Interviewer: What surface does the binder cover?

Designer: A patch on a bacterial DUF4469 domain-containing protein, made of an exposed strand edge, a neighboring strand, and nearby loops and short helices. All structures and binding effects discussed here are computed, not measured.

Interviewer: The target sequence is MRKAAGLYKQFQPDKYELSSSKGQVKIFGRKIGPPSKRITLHQKGLKITGAQIIRIDKRGNQEFAAARINHLPTFEQVRLHSQETLFPGTYEITIDFLAKPNQQTESPKRNLFPCIDEPEAWTNATIEIT

The starting minibinder is HSESEITISIRIDDDDNLVIDAEVNGRRIRLRMPRSNKYRRRILRFFTSIVARFLGPDAAARLLALLAEAEQ

This is the structural model for those sequences.
């Protein structure tokens, strides 16, 4: 059985904007499925120092209260917890992190920046470094 | 063997940014930074390592060759 729990089934990234001057990624994507109070991402070997969750809407963006950040190193995951329910929709997630230079070319992409590190999620996502 | 198509373009946009697009099999990675960025060599090395990891070593090698040619 090759089927693993798919983070992509709960959040579908469209674009990652990776900063060249600081450890920060902005993840633009769509939250799908049942409403929940968390967003789960892959990460490995990073120190997550901050997170911001913004729901994008034509009628006005909504910033959610500072998320608690829970690390699940056994699953190579980080969970961003909101006090308010996150309904399906378009989101911008900003994550601040510290990373050490990585010399291993076989390291997973989740070692470079927080992301949905599943093949299905990479097919439709773009990466922009600014 | 695979004949994956590697597409790399380097240009300056209307806002005087250096823009590098790299694509292999539909996976796309872009760098955009002001041409005057004083950390540009360091950023280009970082970008090249991202290309190598996400798009493969052949794409990174072609990027390096194009960057060297552009510095003539």
């Amino acid at each position: 059985m090759r089927k693993a729990a798919g983070l992509y089934k709960q959040f579908q990234p469209d674009k990652y904007e990776l900063s060249s001057s600081k450890g920060q990624v902005k993840i633009f994507g769509r939250k799908i499925g049942p409403p929940s109070k968390r967003i789960t991402l892959h990460q490995k070997g990073l120190k997550i120092t901050g997170a911001q969750i913004i729901r994008i809407d034509k009628r006005g963006n909504q910033e959610f209260a500072a998320a608690r950040i829970n690390h699940l190193p056994t699953f190579e995951q980080v969970r961003l917890h909101s006090q308010e329910t996150l309904f399906p929709g378009t989101y911008e997630i900003t994550i601040d992190f510290l990373a050490k230079p990585n010399q291993q070319t076989e390291s997973p992409k989740r070692n470079l920046f927080p992301c949905i590190d599943e093949p299905e999620a990479w097919t439709n996502a773009t990466i922009e470094i600014t | 063997h695979s004949e994956s198509e590697i597409t790399i373009s380097i240009r300056i946009d209307d806002d005087d940014n250096l823009v590098i697009d790299a694509e292999v099999n539909g996976r796309r990675i872009r760098l955009r930074m002001p041409r005057s960025n004083k950390y540009r060599r360091r950023i280009l090395r970082f970008f090249t390592s991202i290309v190598a990891r996400f798009l493969g070593p052949d794409a990174a090698a072609r990027l390096l060759a194009l960057l060297a040619e552009a510095e003539q």

How do they meet?

Designer: The binder's third strand pairs with the target's backbone at I127 and I129, while its first helix lies against target residues including L18, S20, L112 and W122. Mutations are always in the binder, and positions above 100 always belong to the target.

Interviewer: What does R30Y do in the first trial?

Designer: It is predicted to diminish binding. R30 pairs with the target's strand and rests against E128. Tyrosine gives up a positive charge beside that acid, which may matter, but the variant cannot be placed reliably.

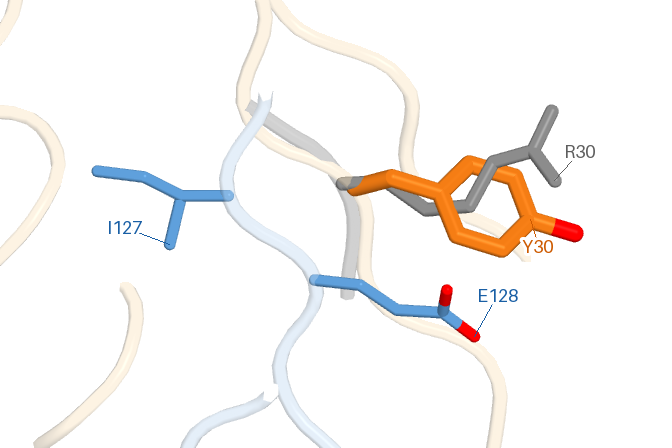
R30Y near target I127 and E128, with the old side chain gray, the new one orange and target residues blue. Only one of the repeated predictions is pictured each time, with dashes for its possible hydrogen bonds; the description keeps to bonds found in a majority of the models.

Interviewer: And R30H, L31E and R32W together?

Designer: That variant is a far poorer predicted binder. Its placement is uncertain, but it removes R32's salt bridge to E128 and puts an acid where L31 meets hydrophobic I129. Any of the mutations could contribute.

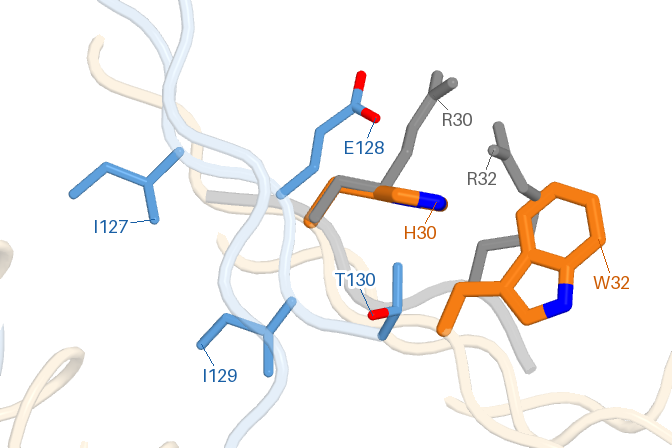
R30H and R32W beside target I127 through T130.

Interviewer: What about R27Y, R30A and F54Q?

Designer: The combination is computed to be unfavorable, with no dependable complex. Alanine shortens the side chain beside E128, and glutamine replaces a helix ring nestled among K109, F113, W122 and I127. Their effects cannot be separated from that of R27Y.

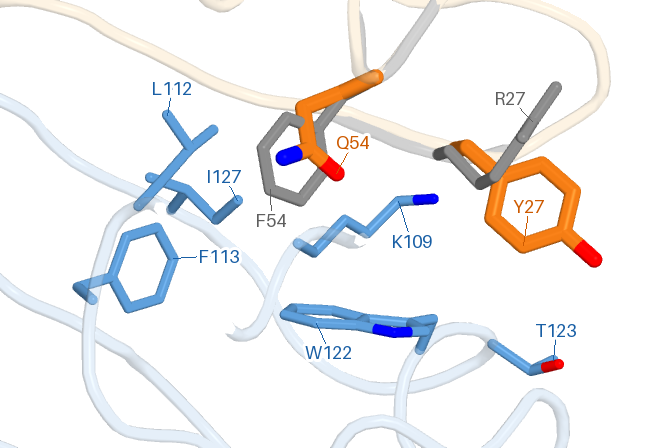
F54Q and R27Y laid onto the earlier pose, near target K109, F113, W122 and I127.

Interviewer: How do R30N, L31Y and R53Q fare?

Designer: Binding is much less likely, by the model. In the parent sequence, R53 hydrogen-bonds to Q104's backbone and leans on L112. Changing it alongside strand positions facing E128 and I129 leaves no trustworthy arrangement to interpret.

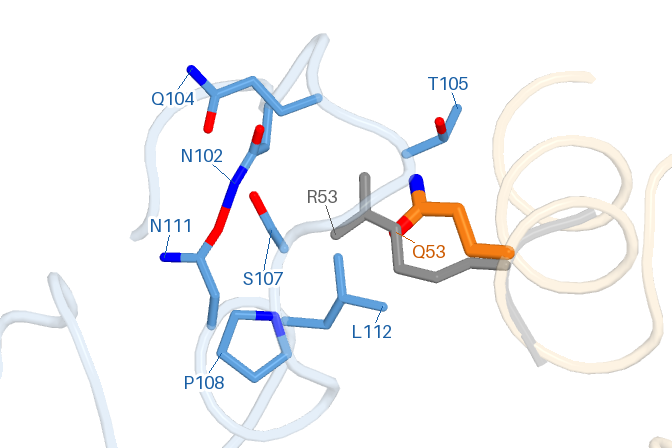
R53Q laid onto the earlier pose, near target Q104, T105 and L112.

Interviewer: What happens with R27Y alone?

Designer: It is predicted to boost binding and is carried forward. R27, on the binder's third strand, only grazes W122, whereas tyrosine's broad ring sits against W122 and K109. Neighboring R28 gains hydrogen bonds to the backbone of T123 and A125, although R32 loses its backbone bond to I129.

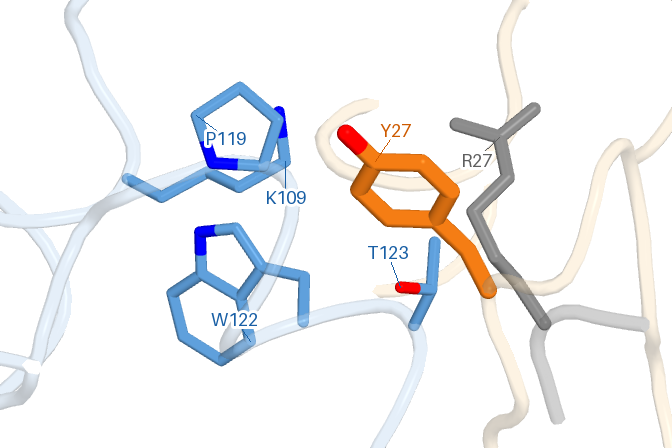
R27Y near target K109, W122 and T123.

Interviewer: What do I43S, F54H and E69A bring?

Designer: A better predicted binder, which becomes the parent sequence. On the first helix, S43 turns a simple contact with target S20 into a hydrogen bond. H54 hydrogen-bonds to K109 but gives up L112 and F113, while position 69 stays out of steady contact. R32 regains its backbone bond and R28 loses its new ones. No single mutation can take the credit.

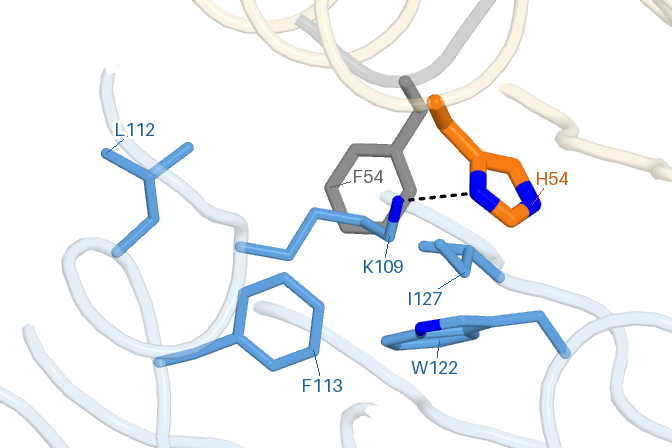
F54H among target K109, L112, F113, W122 and I127.

Interviewer: And R32W by itself?

Designer: It is predicted to diminish binding sharply. Tryptophan keeps the backbone bond to I129 but cannot form the salt bridge with E128, which suggests that the charge pair matters beyond strand pairing.

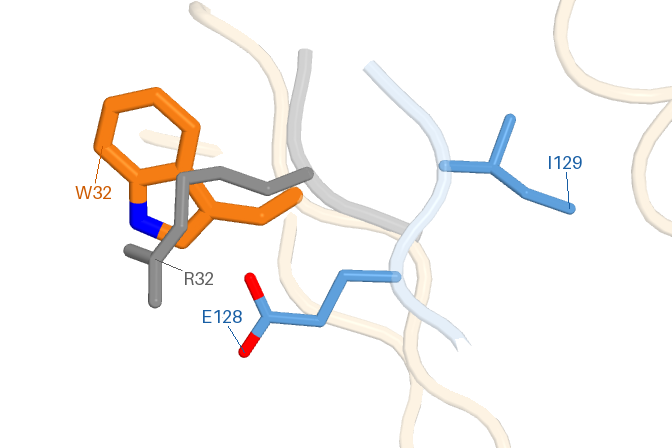
R32W beside target E128 and I129.

Interviewer: What comes of L31A, F46M and R53N?

Designer: The set is computed to be strongly unfavorable. A31 hardly reaches I129, and M46 loses it while still touching target L18 and S20. N53 hydrogen-bonds to K109 and the backbone of T105 and S107. Thinner hydrophobic cover over I129 is a plausible cause, though not an isolated one.

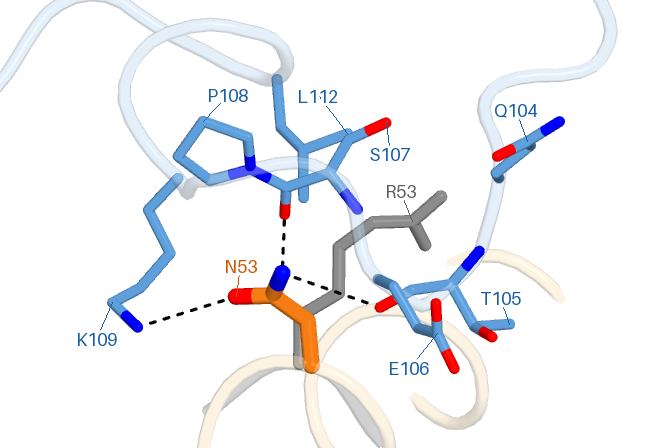
R53N near target T105, S107, K109 and L112.

Interviewer: How about R28E, S43E and H54Q?

Designer: By the model, this variant is far less likely to bind. E43 still hydrogen-bonds to target S20, and Q54 to K109. But E28 loses R28's backbone pairing with I127 and only brushes T126, so a loosened strand may be responsible.

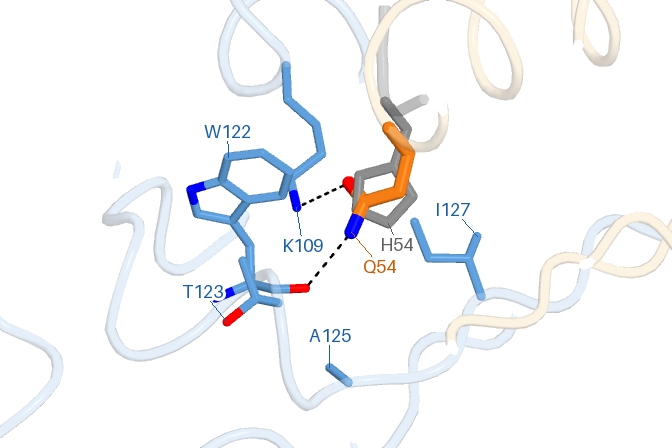
H54Q near target K109, W122 and I127.

Interviewer: What does the R53Y trial show?

Designer: A much poorer predicted binder. Tyrosine keeps the contacts with Q104, T105 and L112 but loses the hydrogen bond to S107's backbone. A rigid ring may suit this loop less than a side chain able to bond at several points along it.

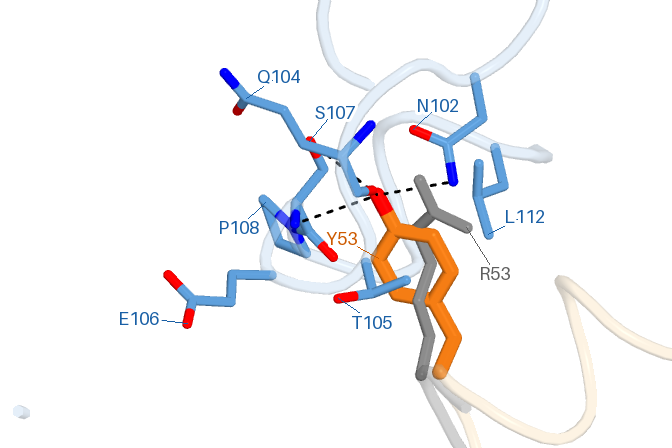
R53Y beside target Q104, T105, S107 and L112.

Interviewer: And F47L?

Designer: That mutation is computed to be highly unfavorable. F47, on the first helix, touches I129. Leucine is also hydrophobic but smaller, so the ring may fill necessary space or support the binder's fold. The modelled complex is too uncertain to tell.

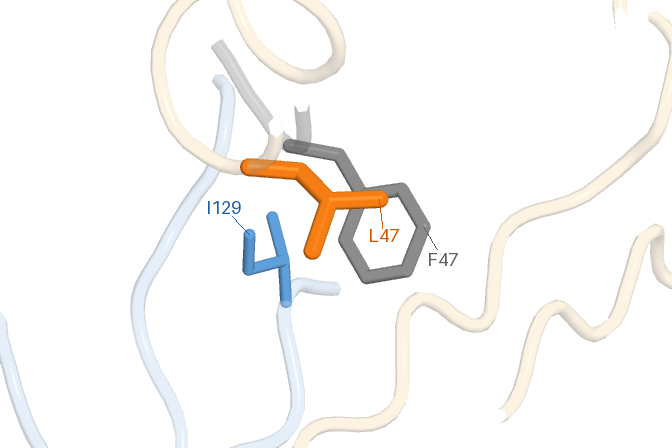
F47L beside target I129.

Interviewer: What about R30G, R32W and R53W?

Designer: Together they are predicted to diminish binding greatly, and no clear arrangement emerges. R32W was already unfavorable alone. Glycine may also loosen the strand, and tryptophan replaces the arginine that bonds to the Q104 and S107 backbone.

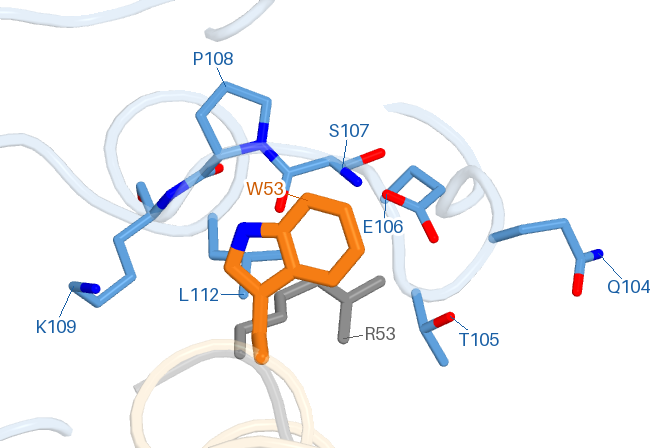
R53W laid onto the earlier pose, near target Q104, S107 and L112.

Interviewer: How do Y27G, L31E and F47K compare with the parent sequence?

Designer: They make binding far less likely, by the model. The ring against W122 disappears, and charges replace hydrophobic neighbors of I129. Burying charges is usually costly, though the variant's position is unresolved.

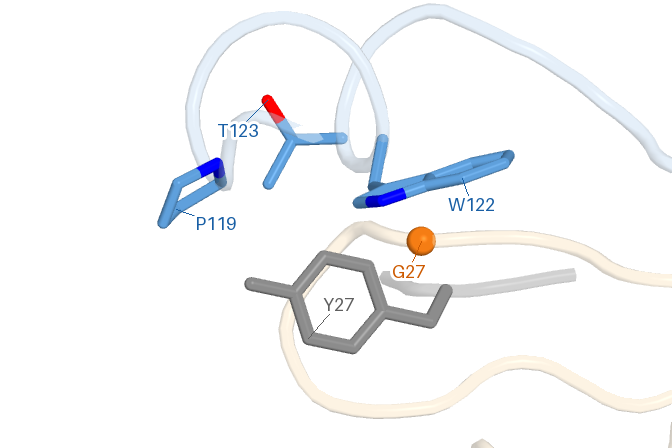
Y27G laid onto the earlier pose, near target P119, W122 and T123.

Interviewer: And Y27H, L31M and I50Q?

Designer: This too is a far poorer predicted binder, without a reliable fit. Besides the strand changes, polar glutamine replaces I50, which lies against target L18, L112 and I129. That hydrophobic setting probably suits isoleucine better.

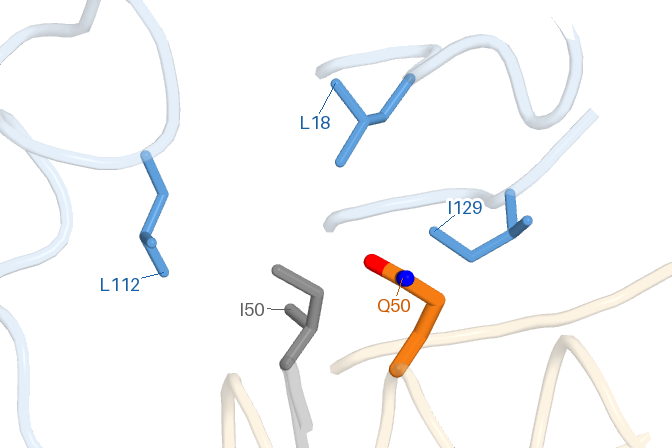
I50Q near target L18, L112 and I129.

Interviewer: What happens with the reversal Y27R?

Designer: Predicted binding is about unchanged, and Y27 stays. Arginine gives up the contacts with W122 and T123 and brings a positive charge near K109. The contacts do not explain why this costs so little, but tyrosine's earlier advantage may depend on the surrounding sequence.

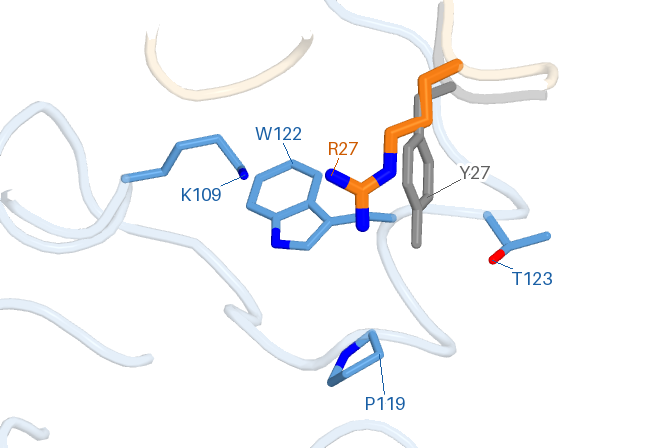
Y27R near target K109, W122 and T123.

Interviewer: What do V24A, R53N and H54F do?

Designer: They are predicted to boost binding, and all are kept. Position 24, on the second strand, makes no steady target contact. N53 hydrogen-bonds to the backbone of T105 and S107, where arginine bonded to Q104 and S107. F54 trades the hydrogen bond to K109 for renewed contact with F113, and R28 recovers its bonds to T123 and A125. Credit cannot be divided, but R53N's presence here hints that L31A or F46M caused the earlier drop.

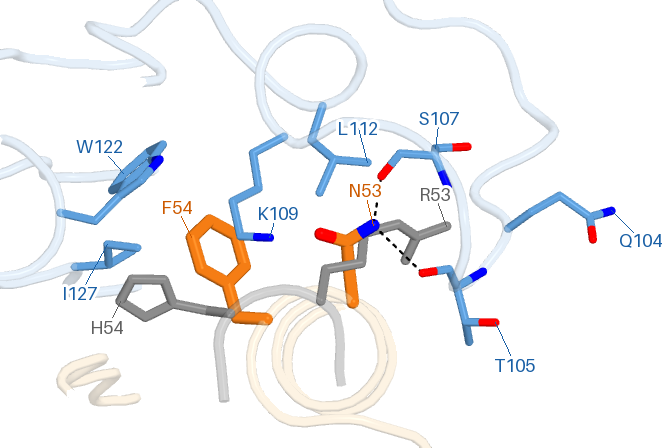
R53N and H54F near target T105, S107, K109, W122 and I127.

Interviewer: And R32T?

Designer: It is computed to be unfavorable. Threonine generally suits strands and keeps the backbone bond to I129, but the salt bridge goes, as does R30's contact with E128. As with tryptophan, the missing charge is the likely reason.

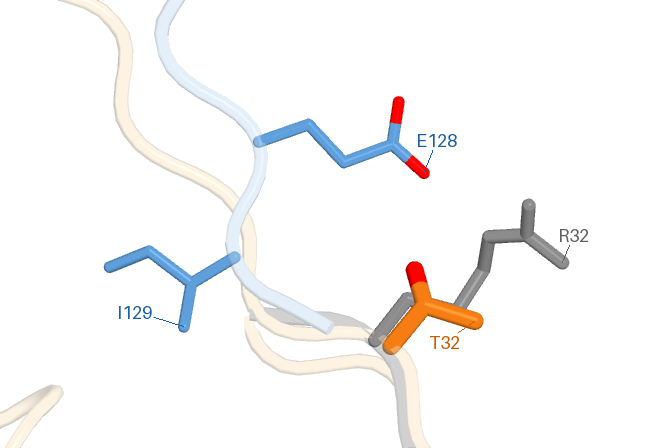
R32T beside target E128 and I129.

Interviewer: Which design comes out best overall?

Designer: The one carrying V24A, R27Y, I43S, R53N and E69A, with F54 restored. It is a far better predicted binder than the start, with a confidently modelled interface, and its sequence is HSESEITISIRIDDDDNLVIDAEANGYRIRLRMPRSNKYRRRSLRFFTSIVANFLGPDAAARLLALLAAAEQ

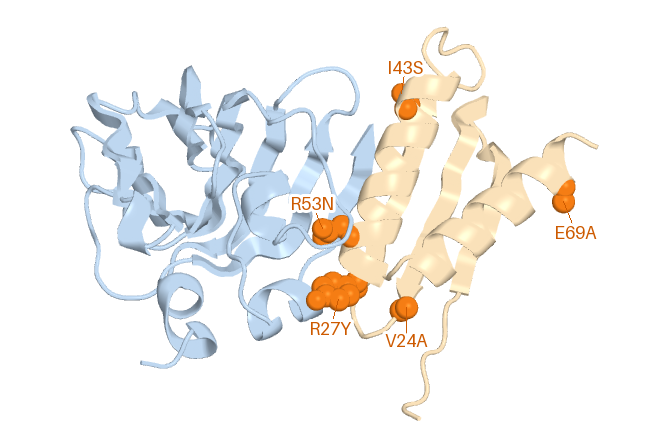
The whole final complex, with the target pale blue, the binder pale orange and side chains that differ from the start as orange spheres.

Interviewer: So what does this target want from a binder?

Designer: The predictions favor a strand that pairs with I127 and I129, carrying arginines at binder positions 28, 30 and 32, the latter two beside E128. They favor hydrophobic cover for I129 from binder L31, F46, F47 and I50, and a ring at 54 against W122 and I127. Tyrosine at 27 helps in some settings. Small polar side chains fit at 43, facing target S20, and at 53, facing the loop backbone, though that evidence comes from combined mutations. They argue against removing the charge at 30 or 32, placing a bulky ring at 53, and shrinking or charging the side chains around I129.